# A nanobody against a Kribbella DUF1902 protein

The target was a DUF1902 domain-containing protein from Kribbella. The site combined an exposed strand, carrying both basic and nonpolar side chains, with the face of a neighboring helix.

Target sequence, possibly one domain of the protein: MKLKVRVVHYRCQGRDCWYADIDDADDRQPDDPFWFADGCRTQAEAITAACTQLAVLDQAVAAGTHPRRISETQSRTAAA

Starting nanobody (VHH): EVQLVESGGGLVQPGRSLTLSCAASGFTFRIVMMGWYRQAPGKQRELVAAIVGSSTNYADSVKGRFTISRDNAKNSIYLQMNSLRPEDTALYYCALSEEEDEDGIIFLLMYWGQGTQVTVSS

At the start, the binder's CDR3 paired backbone to backbone with target V5 and V7, while CDR1, CDR2 and framework residues lay along the target helix from A44 to Q59. Numbering is sequential along each chain and follows no antibody scheme. All structures and binding effects here were computed, not measured, and may be mistaken.

## The helix face and the strand edge

Trial 1 swapped N to Q at position 57 in the binder's CDR2 and S to F at position 97 in CDR3. N57 had hydrogen-bonded to target T48, and S97 had grazed target C51. The pair ranked lower than the start and was dropped. No reliable bound arrangement emerged, so contacts could not explain the result.

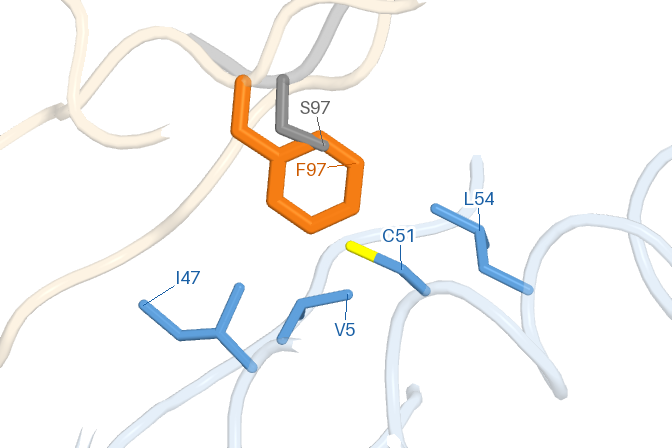
S to F at binder position 97, with the old side chain gray, the new one orange, and target V5, I47, C51 and L54 blue. These views use one predicted model apiece and draw its polar contacts as dashes; the description keeps to bonds found in a majority of the models.

Trial 2 combined S to F at position 97 with I to F at position 106, the CDR3 residue whose backbone bonded to target V7. This design underperformed in silico and was discarded. Its placement was again uncertain. The shared F97 was the natural suspect, although it was never tested alone.

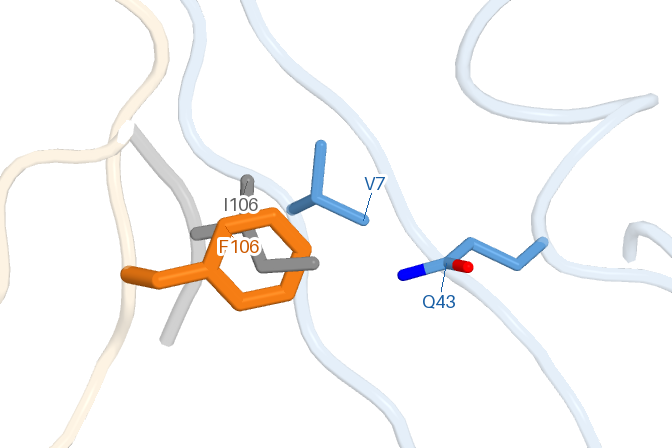
I to F at position 106, near target V7 and Q43.

Trial 3 made a single swap at that same partner of target V7, I to L at position 106. It ranked higher and became the best design so far. L106 kept the backbone bond and added side-chain contact with target V7 and I47. Moving the branch point away from the backbone may have let the residue settle more comfortably.

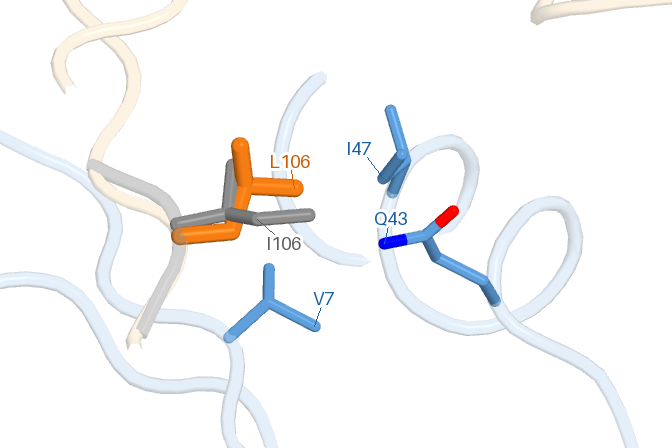
I to L at position 106, with target V7, Q43 and I47.

Trial 4 swapped M to L at position 33 in CDR1 and L to D at position 109 in CDR3. M33 had rested against target C51, and L109 against target K2 and K4. The combination was computed to be favorable, and both swaps were carried forward. L33 reached target I47 as well as C51, D109 formed salt bridges with both lysines, and binder Y37 and Q39 gained hydrogen bonds to the helix. Either closer nonpolar fit or charge pairing could have helped.

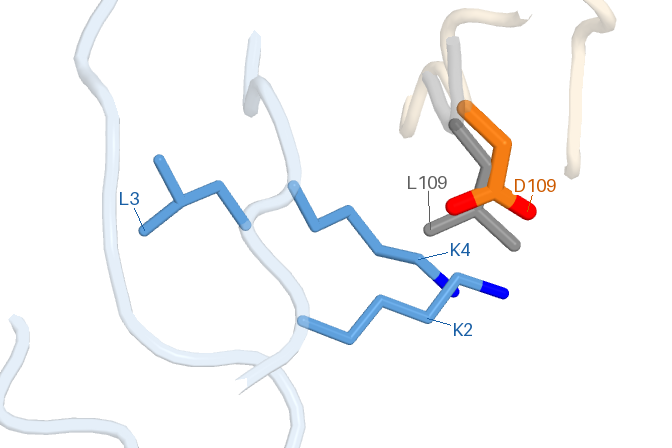
L to D at position 109, beside target K2, L3 and K4.

Trial 5 swapped L to V at position 106 and L to D at position 108. These leucines had made backbone bonds to target V7 and V5, respectively, and both had touched target I47. The design ranked far lower, so both leucines stayed. The strand pairing had slipped: binder I105 took over the bond to target V7, V106 moved to target K4, and D108 paired with target K2 and K4. Burying a charge is costly, and the aspartate probably left the nonpolar patch for the lysines.

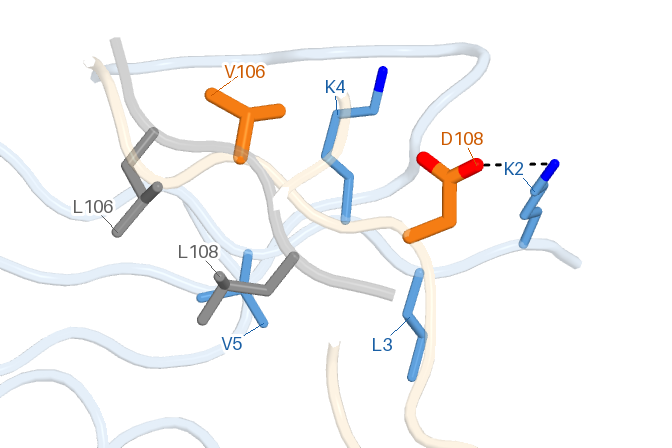
L to D at position 108 and L to V at position 106, with the old binder laid onto the new pose beside target K2, L3, K4 and V5.

## CDR1, CDR2 and the target's basic residues

Trial 6 made two CDR2 swaps, V to A at position 52 and S to F at position 55. V52 had contacted target A44 and I47, while S55 had only brushed that alanine. The pair underperformed the best design so far in silico and was not kept. Both new residues touched target A44, but neither reached target I47, suggesting that useful nonpolar cover had been lost.

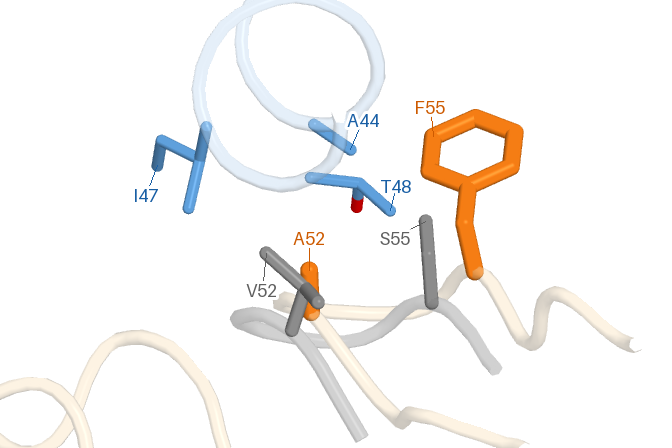
V to A at position 52 and S to F at position 55, with target A44, I47 and T48.

Trial 7 swapped E to D at position 102, a CDR3 residue without a lasting target contact, and D to L at position 109, the salt-bridge partner of target K2 and K4. The ranking hardly moved, and neither swap was kept. D102 remained free, and L109 lay against both lysines. Contact with their hydrocarbon stems apparently served about as well as charge pairing, which hinted that L33 had mattered more in trial 4.

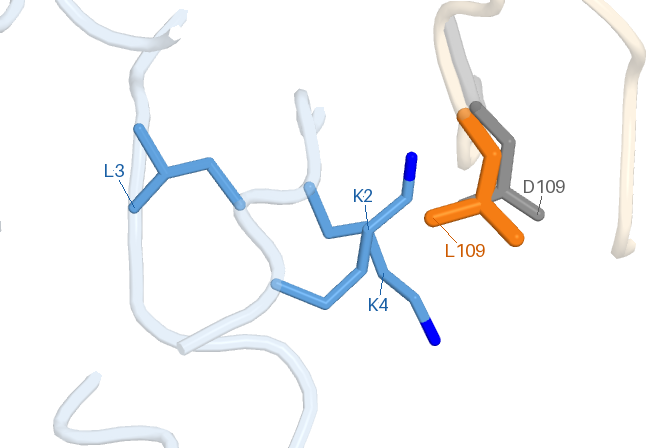
D to L at position 109, beside target K2, L3 and K4.

Trial 8 swapped F to Y at position 107, where the CDR3 ring had lain against target K4, R6 and R28. The two designs ranked about level, and F107 stayed. Tyrosine preserved those contacts and added a hydrogen bond to target R28. An exposed bond competes with water, which may explain the lack of gain.

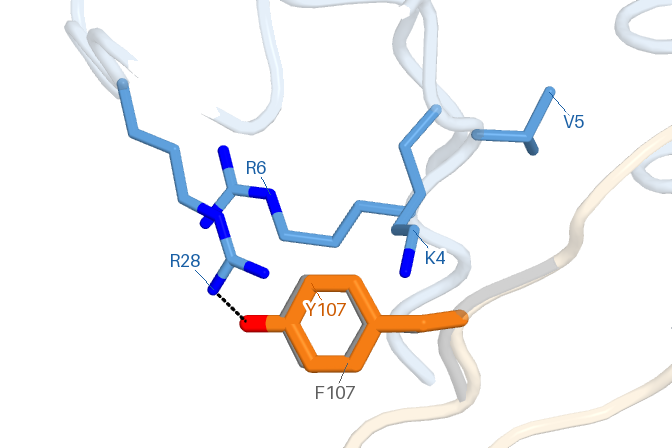
F to Y at position 107, among target K4, R6 and R28.

Trial 9 swapped L to Y at position 33 and D to S at position 109. L33 had covered target I47 and C51, and D109 had paired with target K2 and K4. The change was computed to be unfavorable and was set aside. Y33 touched the same two residues, but S109 scarcely reached target K4, and binder Y37 and Q39 lost their hydrogen bonds to the helix. The larger ring may have displaced the framework, while serine offered neither charge nor much surface.

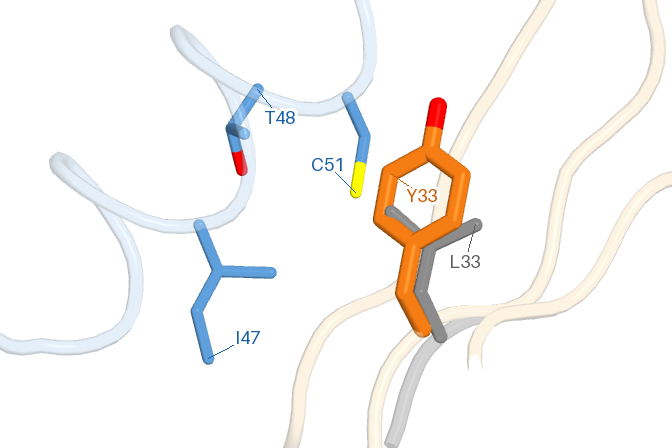
L to Y at position 33, with target I47, T48 and C51.

Trial 10 swapped S to A at position 55, which had skimmed target A44. The computed effect was neutral, and serine remained. Alanine made the same faint contact, so the hydroxyl probably contributed little.

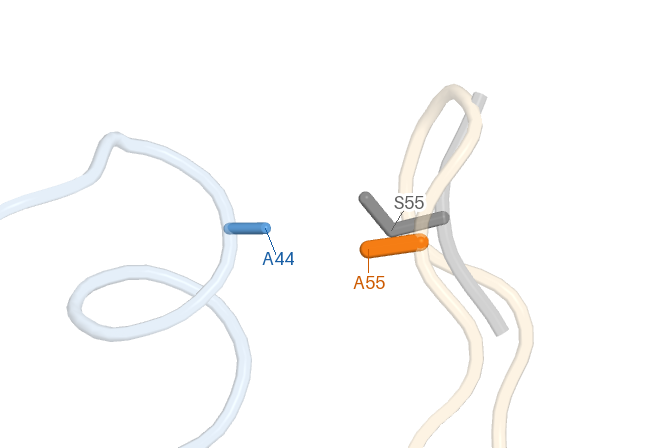
S to A at position 55, near target A44.

Trial 11 swapped V to I at position 32, a CDR1 contact with target I47. It ranked much like the best design so far and was not adopted. I32 touched the same residue, and its extra carbon apparently found nothing new to cover.

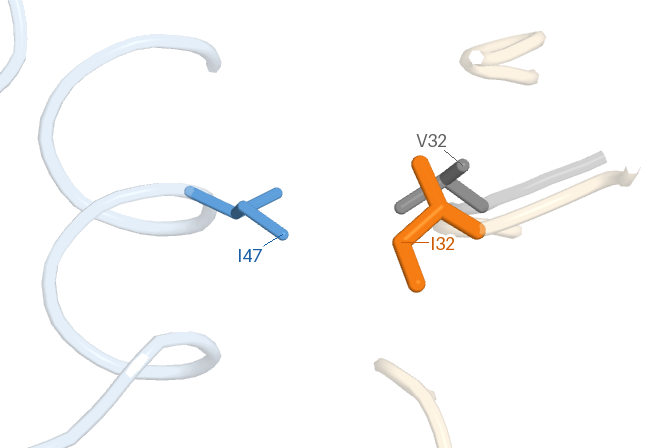
V to I at position 32, beside target I47.

## CDR3 and its neighbors between strand and helix

Trial 12 made two CDR3 swaps, D to E at position 101 and I to V at position 105. D101 had had no stable partner on the target, and I105 had leaned on target R6. The pair outperformed the best design so far in silico, and both swaps were kept. E101 remained free, while V105 touched target R6 and V8. However, binder E100 lost its salt bridge to target K4, and L106 lost its side-chain contact with target V7. Valine may have suited the strand better, but these mixed changes did not clearly explain the gain.

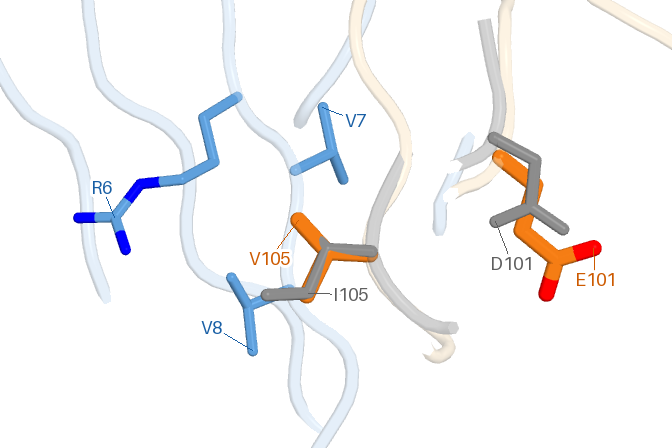
I to V at position 105 and D to E at position 101, with target R6, V7 and V8.

Trial 13 swapped V to I at position 52, which had touched target A44 and I47, and L to M at position 106, which had held its backbone bond to target V7. The ranking was essentially unchanged, and neither was retained. I52 also reached target T48, and M106 added contact with target V7 and I47. Losses at binder N57 and V105 may have offset these additions.

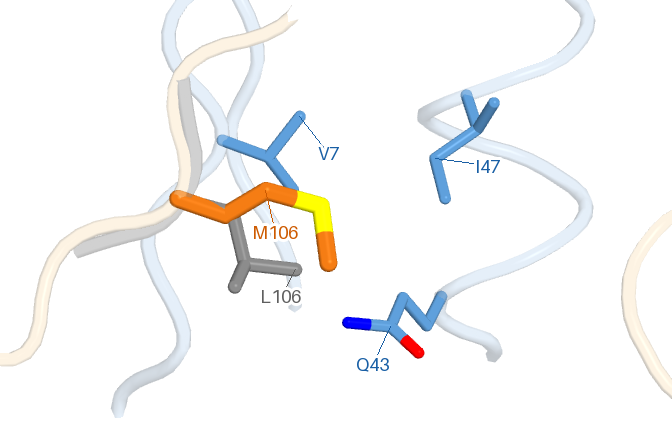
L to M at position 106, with target V7, Q43 and I47.

Trial 14 swapped F to W at position 107 and D to S at position 109. In the best design so far, F107 lay against target K4 and R6, and D109 paired with that lysine. The variant ranked lower and was dropped. W107 contacted target R6 and R28, and S109 only grazed target K4. Both swaps thus loosened contact with the same lysine, a plausible cause that could not be assigned to either alone.

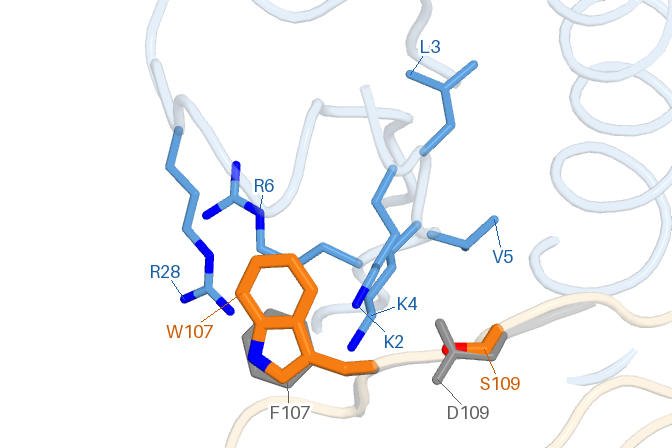
F to W at position 107 and D to S at position 109, with target K2, K4, R6 and R28.

Trial 15 swapped V to L at position 32, beside target I47, and S to W at position 97, which had lightly touched target C51. The result was computed to be strongly unfavorable, and both were rejected. L32 kept its contact, and W97 reached target V5, C51 and L54, but binder L33 lost target C51 and binder Y37 lost target T52. The large ring probably acted as a wedge, consistent with both earlier designs carrying F97.

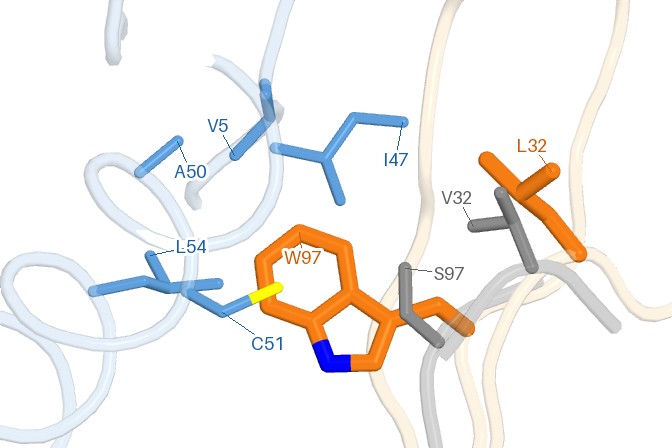
S to W at position 97 and V to L at position 32, with target V5, I47, C51 and L54.

Trial 16 swapped L to F at position 33, over target I47 and C51, and L to Y at position 106, the backbone partner of target V7. This design underperformed in silico by a wide margin, and the leucines remained. F33 kept both contacts, and Y106 kept the backbone bond while reaching target W18. Binder Y37 lost target T52, as it had with Y33, suggesting that a ring at position 33 disturbed the fit along the helix. Y106 may also have contributed.

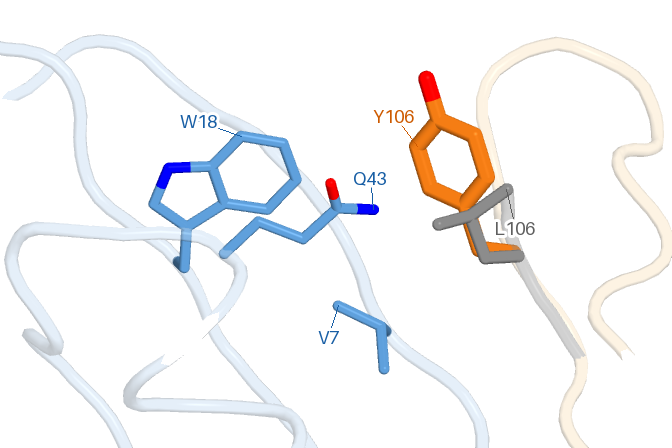
L to Y at position 106, with target V7, W18 and Q43.

Trial 17 swapped only L to S at position 106, again at the backbone bond to target V7. It performed about equally in silico, and leucine was retained. Serine preserved the bond, so the backbone seemed to matter more here than side-chain bulk. The gain in trial 3 may therefore have owed more to removing isoleucine than to leucine's added contacts.

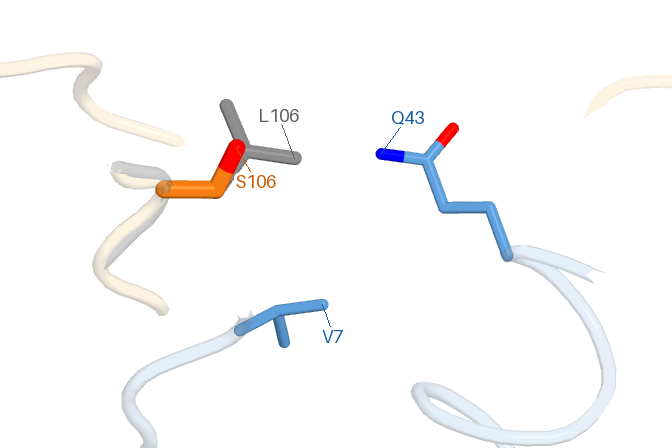
L to S at position 106, near target V7 and Q43.

## The whole interface

The overall best design came from trial 12 and ranked far higher than the start, with a confidently predicted interface. It carried M to L at position 33, D to E at position 101, I to V at position 105, I to L at position 106 and L to D at position 109.

Final nanobody: EVQLVESGGGLVQPGRSLTLSCAASGFTFRIVLMGWYRQAPGKQRELVAAIVGSSTNYADSVKGRFTISRDNAKNSIYLQMNSLRPEDTALYYCALSEEEEEDGVLFLDMYWGQGTQVTVSS

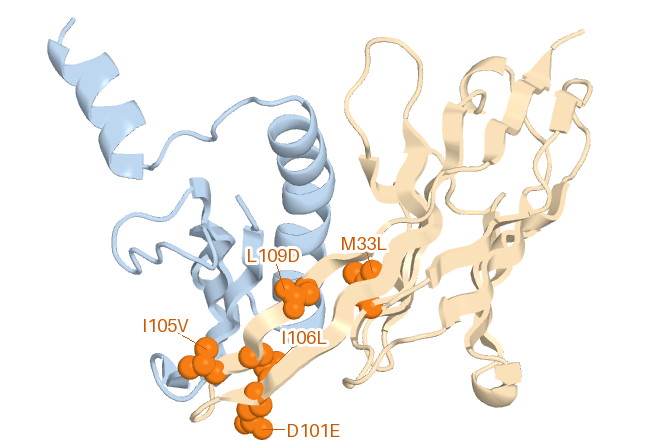
The final complex, with the target pale blue, the binder pale orange, and side chains that differ from the start as orange spheres.

Along the target strand, the predictions favored a CDR3 held in register by backbone bonds from binder positions 106 and 108 to target V7 and V5. Position 108 appeared to need a nonpolar side chain against target V5 and I47, whereas 106 tolerated leucine, methionine or serine. The target's basic residues were served by binder V105, phenylalanine or tyrosine at 107, and aspartate or leucine at 109.

Along the helix, the predictions favored medium aliphatic side chains at binder positions 32, 33 and 52 around target I47, and a small residue at 97. Binder Y37, Q39, R45, N57 and W112 supplied hydrogen bonds, and binder M110 covered target C51 and L54. The choices to avoid, all inferred from paired swaps, were aromatic rings at 33, 97 and perhaps 106, a charge at 108, alanine at 52 and serine at 109. The predictions favored preserving the fit to both strand and helix over simply adding contacts.